# Mutating an antibody Fv against p2-like prophage tail protein X

The site on bacterial p2-like prophage tail protein X poses a mixed chemical problem. Its strands, with neighboring loops and helices, set hydrophobic side chains among charged ones and polar backbone. A binder has to cover the greasy surface without leaving buried polar groups unpaired.

Target sequence: MIVYRTRAGDSLDWVCWQHYGEQSGALEVVLETNQGLADYGPVLPRGLAVVLPDIVVPESRKEVSLWD

Starting Fv: VH: QVQLVQSGGEVKKPGASVKVSCKASGYDITDSGISWVRQAPGQGLEWMGWILPVNGKKNYEQKFQGRVTMTTDTSTGTAYMELRSLTSDDTAVYYCARGGFDEETYLYTTVMDVWGQGTTVTVSS VL: DIQLTQSPDSLAVSLGERATINCKSSQSLFIRSRGKNFLAWYQQKPGQPPKLLIYWASTRASGVPDRFSGSGSGTDFTLTISSLQAEDVAVYYCQQYYSITWTFGGGTKVDIK

Here is the predicted structure of the unmutated complex.
């Protein structure tokens, strides 16, 4: 679990993509973990501390085969 | 040049409280986090919690939850740790340490790159 | 909580010889999207506060001599002192900063044989 400091003009979508990549449901988990973050709107001010929790996602059958 | 200077040692009785100060100089205290770590005599390092001075966000280790309060005064560049309901098990050296910040990733790394000199707290009847 | 187990608890090494300290984590400290292992090493000499040696598992902190190196990934990490000096007598701690509740290893005492 990681803490990110926002830059001026960050969107939460971009912060999630940068950290999690193409991870479904990441935005919802981050909003649940960071109470009040949604109140800032779509563009975040600089200097917010955003907790980025570990997100466990189902692995695809193909991805599991490649890593085994 | 970057320094953390802590308040002097204290002797306390069981049931009392202690408040340790940690004065930052040579940098803006709002640019990083502050961790508190203690070390009992002859023992290893034990993390107690951290605070982000920029917004006052905190996280405490579970065993200290309810007994510890961490605060900062950004106008003086000073962090504080108060530990209440002391017992003899709280006898230790208490350190403050600057948590790192990685400018490449914009992550608070919590890597403790600058440490205070330590404050000895002795709890005895 | 993430448990860190250091080995050995102590070792004695002749001056100029290699010292090797291991740290094993109960879970992986590697974040794939960042390409980083969230592990640090500290040195603590008697009567002094700890000093940062290594972060990101293998990056030397500023001013740390080249004889100190960190390696490993995932759950298994190593601190190596390639040629032990007298001033390297200390206790060495690993620390994870992967989870919000950071933990230290139990420490490894290094002495001169």
């Amino acid at each position: 679990m990681i803490v990110y400091r926002t830059r001026a003009g960050d969107s939460l979508d971009w912060v999630c993509w940068q950290h999690y990549g193409e991870q479904s449901g990441a935005l919802e988990v981050v909003l649940e973990t960071n109470q009040g973050l949604a109140d800032y709107g779509p563009v975040l001010p600089r200097g917010l501390a955003v907790v980025l929790p570990d997100i466990v996602v189902p692995e695809s059958r193909k991805e599991v085969s490649l890593w085994d | 040049q970057v320094q953390l200077v802590q308040s002097g040692g204290e002797v306390k009785k069981p049931g009392a409280s202690v408040k340790v100060s940690c004065k930052a100089s040579g940098y803006d205290i709002t640019d990083s986090g502050i961790s508190w770590v203690r070390q009992a005599p002859g023992q290893g390092l034990e993390w107690m919690g951290w605070i982000l001075p920029v917004n006052g966000k905190k996280n405490y280790e579970q065993k200290f939850q309810g007994r510890v309060t961490m605060t900062t005064d950004t106008s003086t560049g000073t962090a504080y740790m108060e530990l209440r309901s002391l017992t003899s098990d709280d006898t230790a050296v208490y350190y403050c340490a600057r948590g790192g910040f990685d400018e490449e990733t914009y992550l608070y790394t919590t890597v403790m790159d600058v440490w205070g000199q330590g404050t000895t707290v002795t709890v005895s009847s | 909580d993430i448990q860190l187990t250091q080995s050995p608890d102590s070792l004695a090494v002749s001056l100029g010889e290699r010292a090797t300290i291991n740290c094993k984590s109960s879970q992986s400290l590697f974040i794939r999207s960042r390409g980083k292992n969230f592990l640090a090493w500290y040195q603590q000499k008697p009567g002094q506060p700890p000093k940062l040696l290594i972060y990101w598992a293998s990056t030397r902190a500023s001013g740390v001599p080249d004889r100190f190196s960190g390696s490993g990934s995932g759950t298994d990490f190593t601190l190596t002192i390639s040629s032990l000096q007298a001033e390297d007598v200390a206790v060495y701690y690993c620390q994870q900063y992967y989870s919000i509740t950071w933990t230290f290893g139990g420490g490894t005492k290094v002495d001169i044989k």

All structures and changes in binding described here are computed, not measured. Numbering is sequential along each chain and follows no antibody scheme. Each variant is built on the current lead, initially the starting Fv, and compared with it.

## Heavy-chain W to R at position 50 and F to Y at position 101

Heavy-chain W50, in CDR-H2, rests on target V3, and F101, in CDR-H3, lies against target R5. Predicted affinity falls sharply with these mutations. No reliable pose emerges. A charge beside valine may be costly, but the two effects cannot be separated.

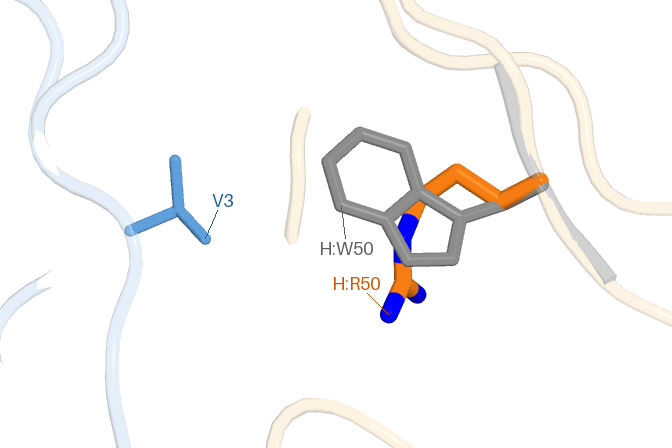
Heavy-chain W to R at position 50, overlaid on the earlier pose, with the old side chain gray, the new one orange and target V3 blue. Here and below, any dashes link polar atoms that lie close in one sampled model; a bond that most other predictions lack is treated as absent in the text.

## Light-chain F to Y at position 38

Light-chain F38, in CDR-L1, contacts target I2. The variant ranks about the same and is not kept. Tyrosine preserves the contact, suggesting that its hydroxyl adds little.

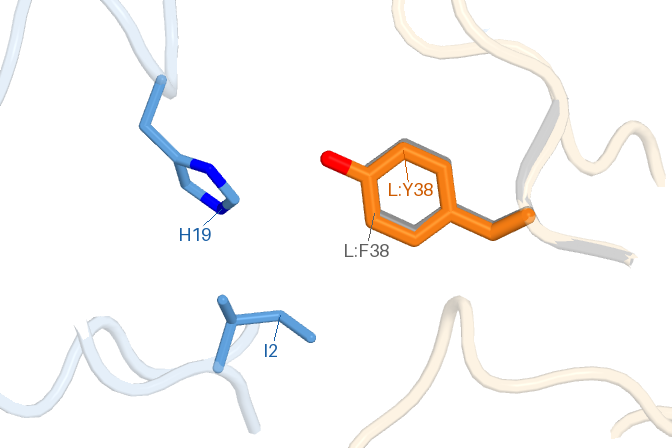
Light-chain F to Y at position 38 near target I2 and H19, with the old binder overlaid on the new pose.

## Heavy-chain T to D at position 109

Heavy-chain T109, in CDR-H3, has no lasting target contact. Aspartate underperforms in silico. Its pose is uncertain, so contacts cannot explain the result.

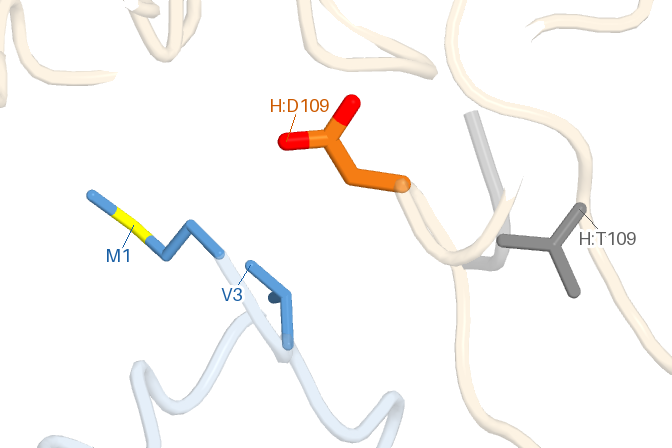
Heavy-chain T to D at position 109, with target M1 and V3.

## Heavy-chain F to Y at position 101 and L to Y at position 107

In CDR-H3, heavy-chain F101 meets target R5, while L107 covers target I2 and Y4. The calculation strongly disfavors the pair. There is no dependable pose to inspect. Tyrosine may crowd the leucine's space, though either mutation could be responsible.

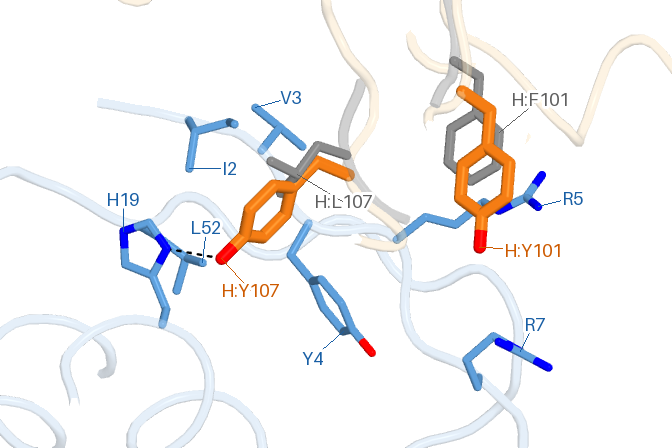
Heavy-chain F to Y at position 101 and L to Y at position 107, with target residues including I2, Y4 and R5.

## Heavy-chain N to D at position 55

Heavy-chain N55, in CDR-H2, only grazes target A49. Predicted affinity rises, and this variant becomes the current lead.

Aspartate also just brushes target A49. Elsewhere, heavy-chain Y108 trades its hydrogen bond to target R5 for one to the target G47 backbone, and reaches target A49. Heavy-chain Y106 stops packing against target R5, and light-chain I31 meets target H19. The benefit may be indirect or electrostatic.

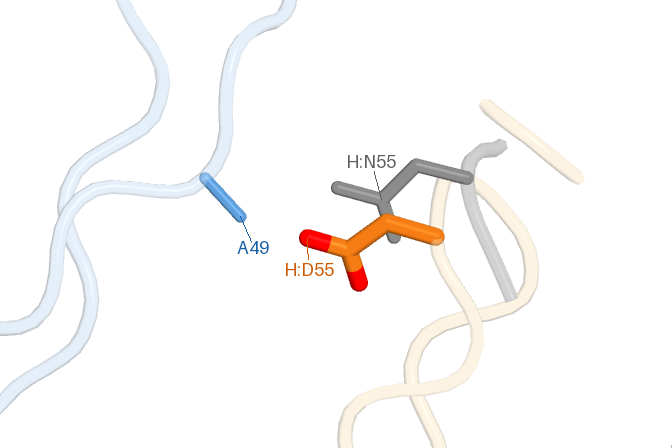
Heavy-chain N to D at position 55, with target A49.

## Light-chain S to T at position 33 and I to L at position 100

Light-chain S33, in CDR-L1, touches target H19 and hydrogen-bonds to its backbone. Light-chain I100, in CDR-L3, holds target M1 through packing and a backbone hydrogen bond. The variant outperforms the current lead in silico, and both mutations carry forward.

Those contacts persist, while light-chain T33 adds target Y20 and L100 adds target I2. Fuller nonpolar coverage probably helps, but neither mutation can take the credit alone.

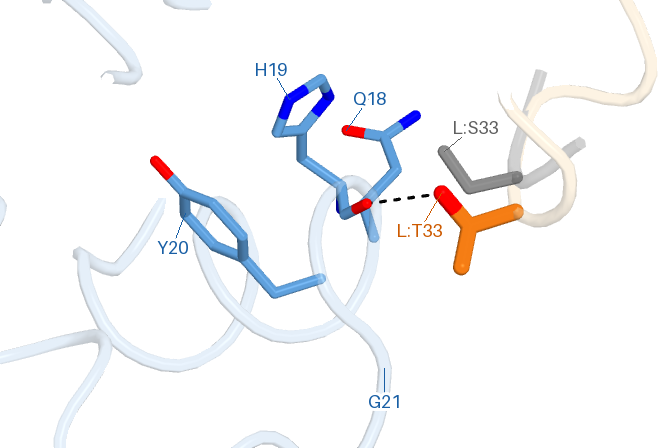
Light-chain S to T at position 33, with target Q18, H19, Y20 and G21.

## Heavy-chain Y to P at position 106 and Y to K at position 108

In CDR-H3, heavy-chain Y106 lies against target Y4 and R7, and Y108 against target V3, R5, G47 and A49. Their backbones pair with those of target R5 and V3, respectively. The variant ranks far worse.

No pose can be assigned with confidence. Proline lacks an amide hydrogen and may disrupt the pairing, while lysine gives up a broad aromatic face.

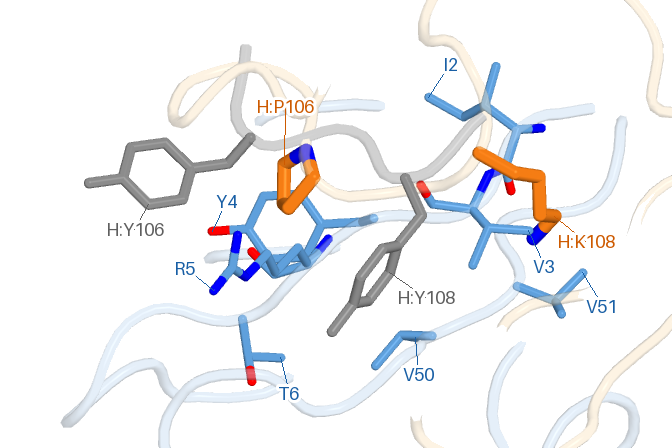
Heavy-chain Y to P at position 106 and Y to K at position 108, overlaid on the earlier pose near target V3, Y4 and R5.

## Heavy-chain Y to E at position 108 and light-chain Q to Y at position 27

Heavy-chain Y108 spans target V3, R5, G47 and A49, whereas light-chain Q27, in CDR-L1, scarcely reaches target K62. The modelled interaction gets much weaker.

In a shifted pose, heavy-chain E108 keeps target V3 and forms a salt bridge with target R5, but loses G47 and A49. Light-chain Y27 finds no stable partner. The salt bridge seems a poor replacement for the ring, although the light-chain mutation may contribute.

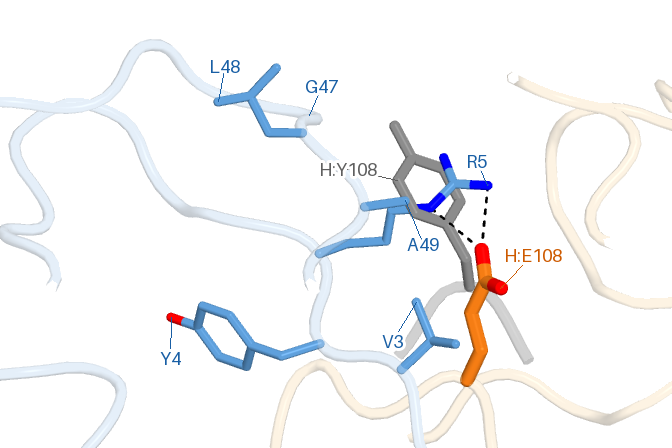
Heavy-chain Y to E at position 108, with target residues including V3, R5, G47 and A49.

## Heavy-chain L to I at position 52 and D to N at position 102

Heavy-chain L52, in CDR-H2, touches target V3, while D102, in CDR-H3, has no persistent contact. The calculation favors this variant, which becomes the current lead.

Both positions behave as before, and heavy-chain L107 loses target Y4. The contacts do not explain the gain.

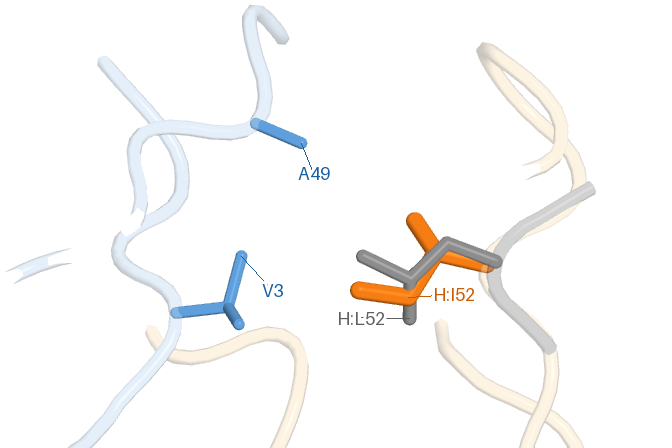
Heavy-chain L to I at position 52, with target V3 and A49.

## Heavy-chain D to N at position 55

Heavy-chain D55 makes only glancing contact with target A49. With asparagine restored, predicted affinity falls steeply, so aspartate stays.

The glancing contact remains, but heavy-chain K57 loses a hydrogen bond to the target A49 backbone, even as heavy-chain D31 gains a salt bridge with target R5. The carboxylate may help position the nearby lysine, which would fit the results in both directions.

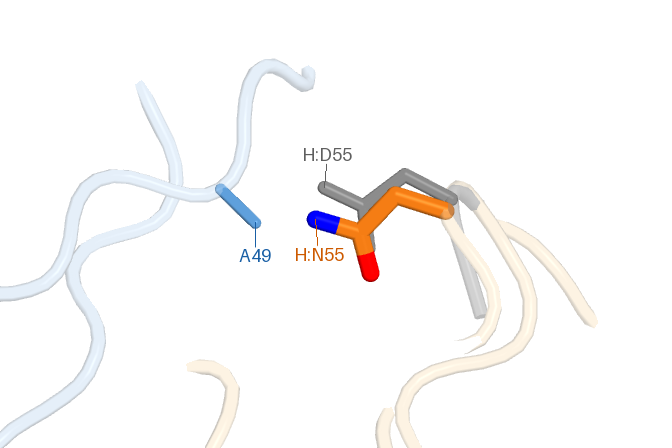
Heavy-chain D to N at position 55, with target A49.

## Heavy-chain F to S at position 101 and light-chain R to G at position 34

Heavy-chain F101 now lacks a consistent contact. Light-chain R34, in CDR-L1, lies against target I2 and H19 and hydrogen-bonds to the histidine. The variant ranks worse.

Neither new residue holds the target, and heavy-chain W50 loses target V3. Lost arginine contacts or a floppier loop could be responsible, as could the serine.

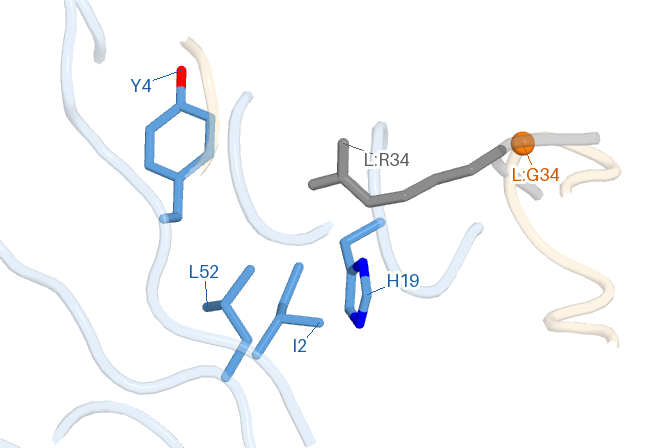
Light-chain R to G at position 34, with target I2, Y4, H19 and L52.

## Light-chain I to F at position 31

Light-chain I31, in CDR-L1, sits against target H19. The modelled interaction gets stronger, making this variant the current lead.

The pose shifts, and phenylalanine reaches target M1, I2, P53 and D54, probably covering a patch too broad for isoleucine. Heavy-chain T30 and D31 gain polar contacts with target R5, and heavy-chain W50 moves from target V3 to M1.

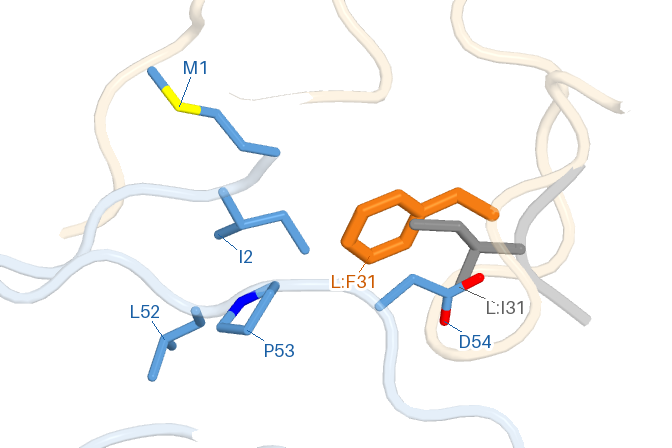
Light-chain I to F at position 31 near target M1, I2, P53 and D54, with the old binder overlaid on the new pose.

## Heavy-chain K to L at position 57

Heavy-chain K57, in CDR-H2, leans on target A49. Leucine underperforms by a wide margin in silico.

It contacts target V3 in an altered pose, where heavy-chain T30, W50 and I52 lose their contacts with target R5, M1 and A49, respectively. Lysine's charge may help maintain the lead's arrangement.

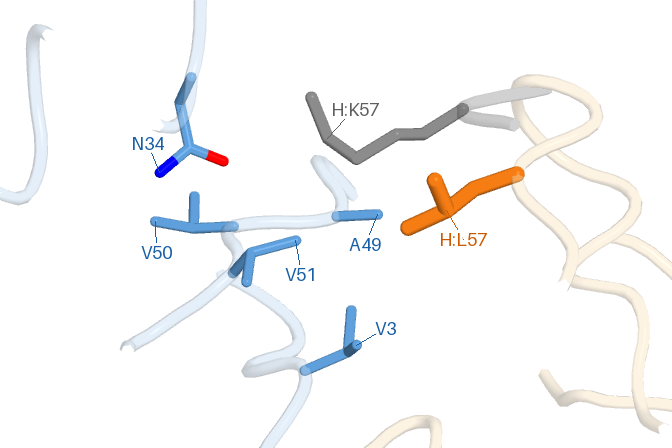
Heavy-chain K to L at position 57, with target V3, N34, A49, V50 and V51.

## Heavy-chain K to L at position 57 and F to Y at position 101

In the current lead, heavy-chain K57 touches target A49 and F101 touches target R5. This combination ranks far worse.

Tyrosine retains target R5, but the pose shifts with the same losses seen for leucine alone. Leucine is probably enough to explain the result, leaving tyrosine's own effect unresolved.

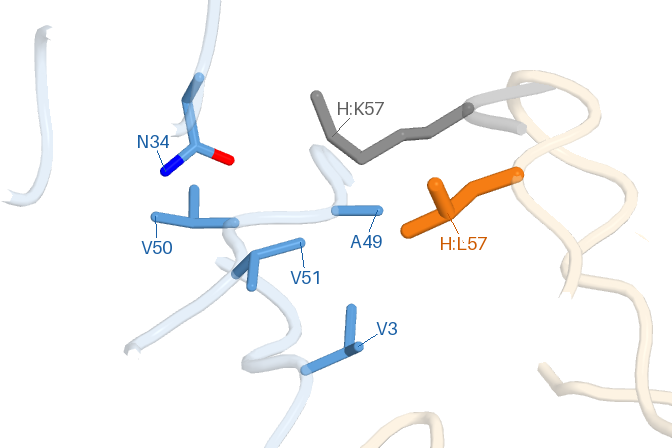
Heavy-chain K to L at position 57 in the double variant, with target residues including V3, A49 and V51.

## Light-chain R to Q at position 34

Light-chain R34 contacts target I2 and hydrogen-bonds to target H19. Predicted affinity is essentially unchanged, and arginine stays.

Glutamine keeps the packing without that hydrogen bond. Given the earlier glycine variant, side-chain reach may matter more here than charge.

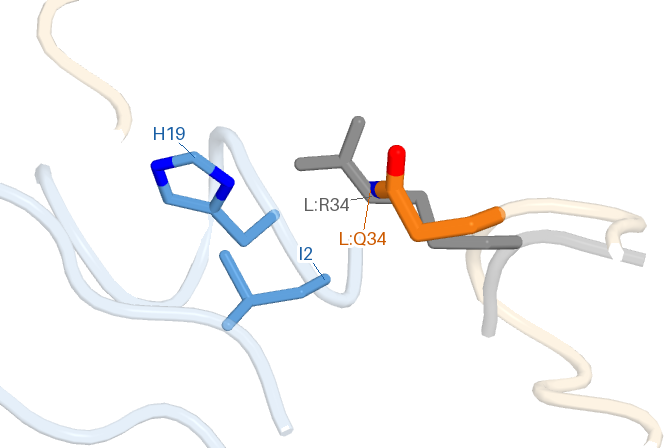
Light-chain R to Q at position 34, with target I2 and H19.

## Light-chain F to V at position 31

Light-chain F31 covers target M1, I2, P53 and D54. Valine is heavily disfavored by the calculation.

It holds no steady contact, and the pose moves. Like isoleucine, it appears too short to span this patch.

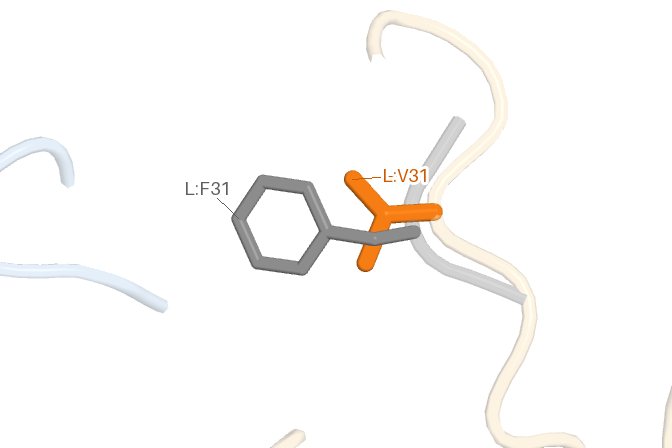
Light-chain F to V at position 31, with the old binder overlaid on the new pose and no target residue near enough to draw.

## Heavy-chain L to W at position 107

Heavy-chain L107 nestles among target I2, Y4 and H19. With tryptophan, the modelled interaction gets far weaker.

The indole reaches target Q18 and L52 but leaves I2. Heavy-chain F101 loses target R5, and heavy-chain E104 loses its backbone hydrogen bond to target R7. The extra bulk probably displaces CDR-H3.

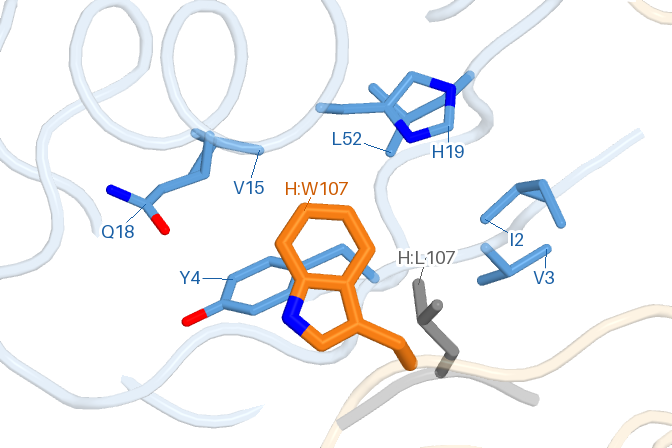
Heavy-chain L to W at position 107, with target residues including I2, Y4, Q18, H19 and L52.

## The final design

The best design is the variant that introduces light-chain F31. It also carries light-chain T33 and L100 and heavy-chain I52, D55 and N102. It ranks far better than the starting Fv, with a confidently predicted interface.

Final sequence: VH: QVQLVQSGGEVKKPGASVKVSCKASGYDITDSGISWVRQAPGQGLEWMGWIIPVDGKKNYEQKFQGRVTMTTDTSTGTAYMELRSLTSDDTAVYYCARGGFNEETYLYTTVMDVWGQGTTVTVSS VL: DIQLTQSPDSLAVSLGERATINCKSSQSLFFRTRGKNFLAWYQQKPGQPPKLLIYWASTRASGVPDRFSGSGSGTDFTLTISSLQAEDVAVYYCQQYYSLTWTFGGGTKVDIK

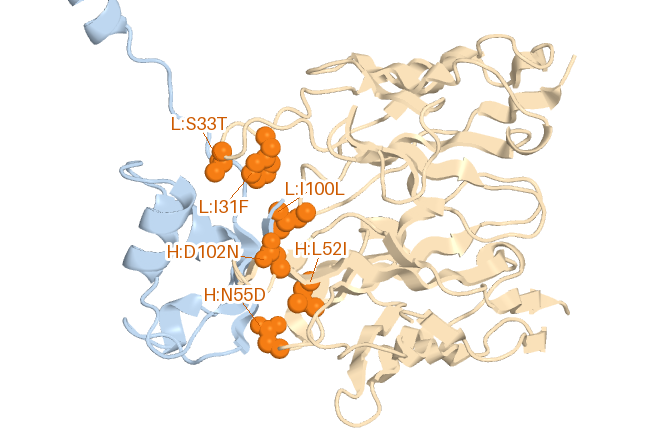
The final complex, with the target pale blue, the binder pale orange and side chains that differ from the start as orange spheres.

## What this target wants from a binder

The predictions favor a CDR-H3 that pairs with the backbone of target V3 and R5, with tyrosines at heavy-chain positions 106 and 108 and a compact leucine between them. They also favor nonpolar cover around target M1 and I2, most clearly an aromatic ring at light-chain position 31, joined by light-chain F38 and L100 and heavy-chain W50. Near target A49, the calculation prefers aspartate at heavy-chain position 55 and lysine at 57.

Light-chain position 38 tolerates tyrosine, and position 34 tolerates glutamine. Light-chain T33 and L100 are supported only as a pair, as are heavy-chain I52 and N102.

The predictions argue against a small side chain at light-chain position 31 and, in the heavy chain, against asparagine at 55, leucine at 57, tryptophan at 107 and aspartate at 109. Proline at heavy-chain position 106 and charges at 50 or 108 also look unfavorable, though that evidence comes only from paired mutations.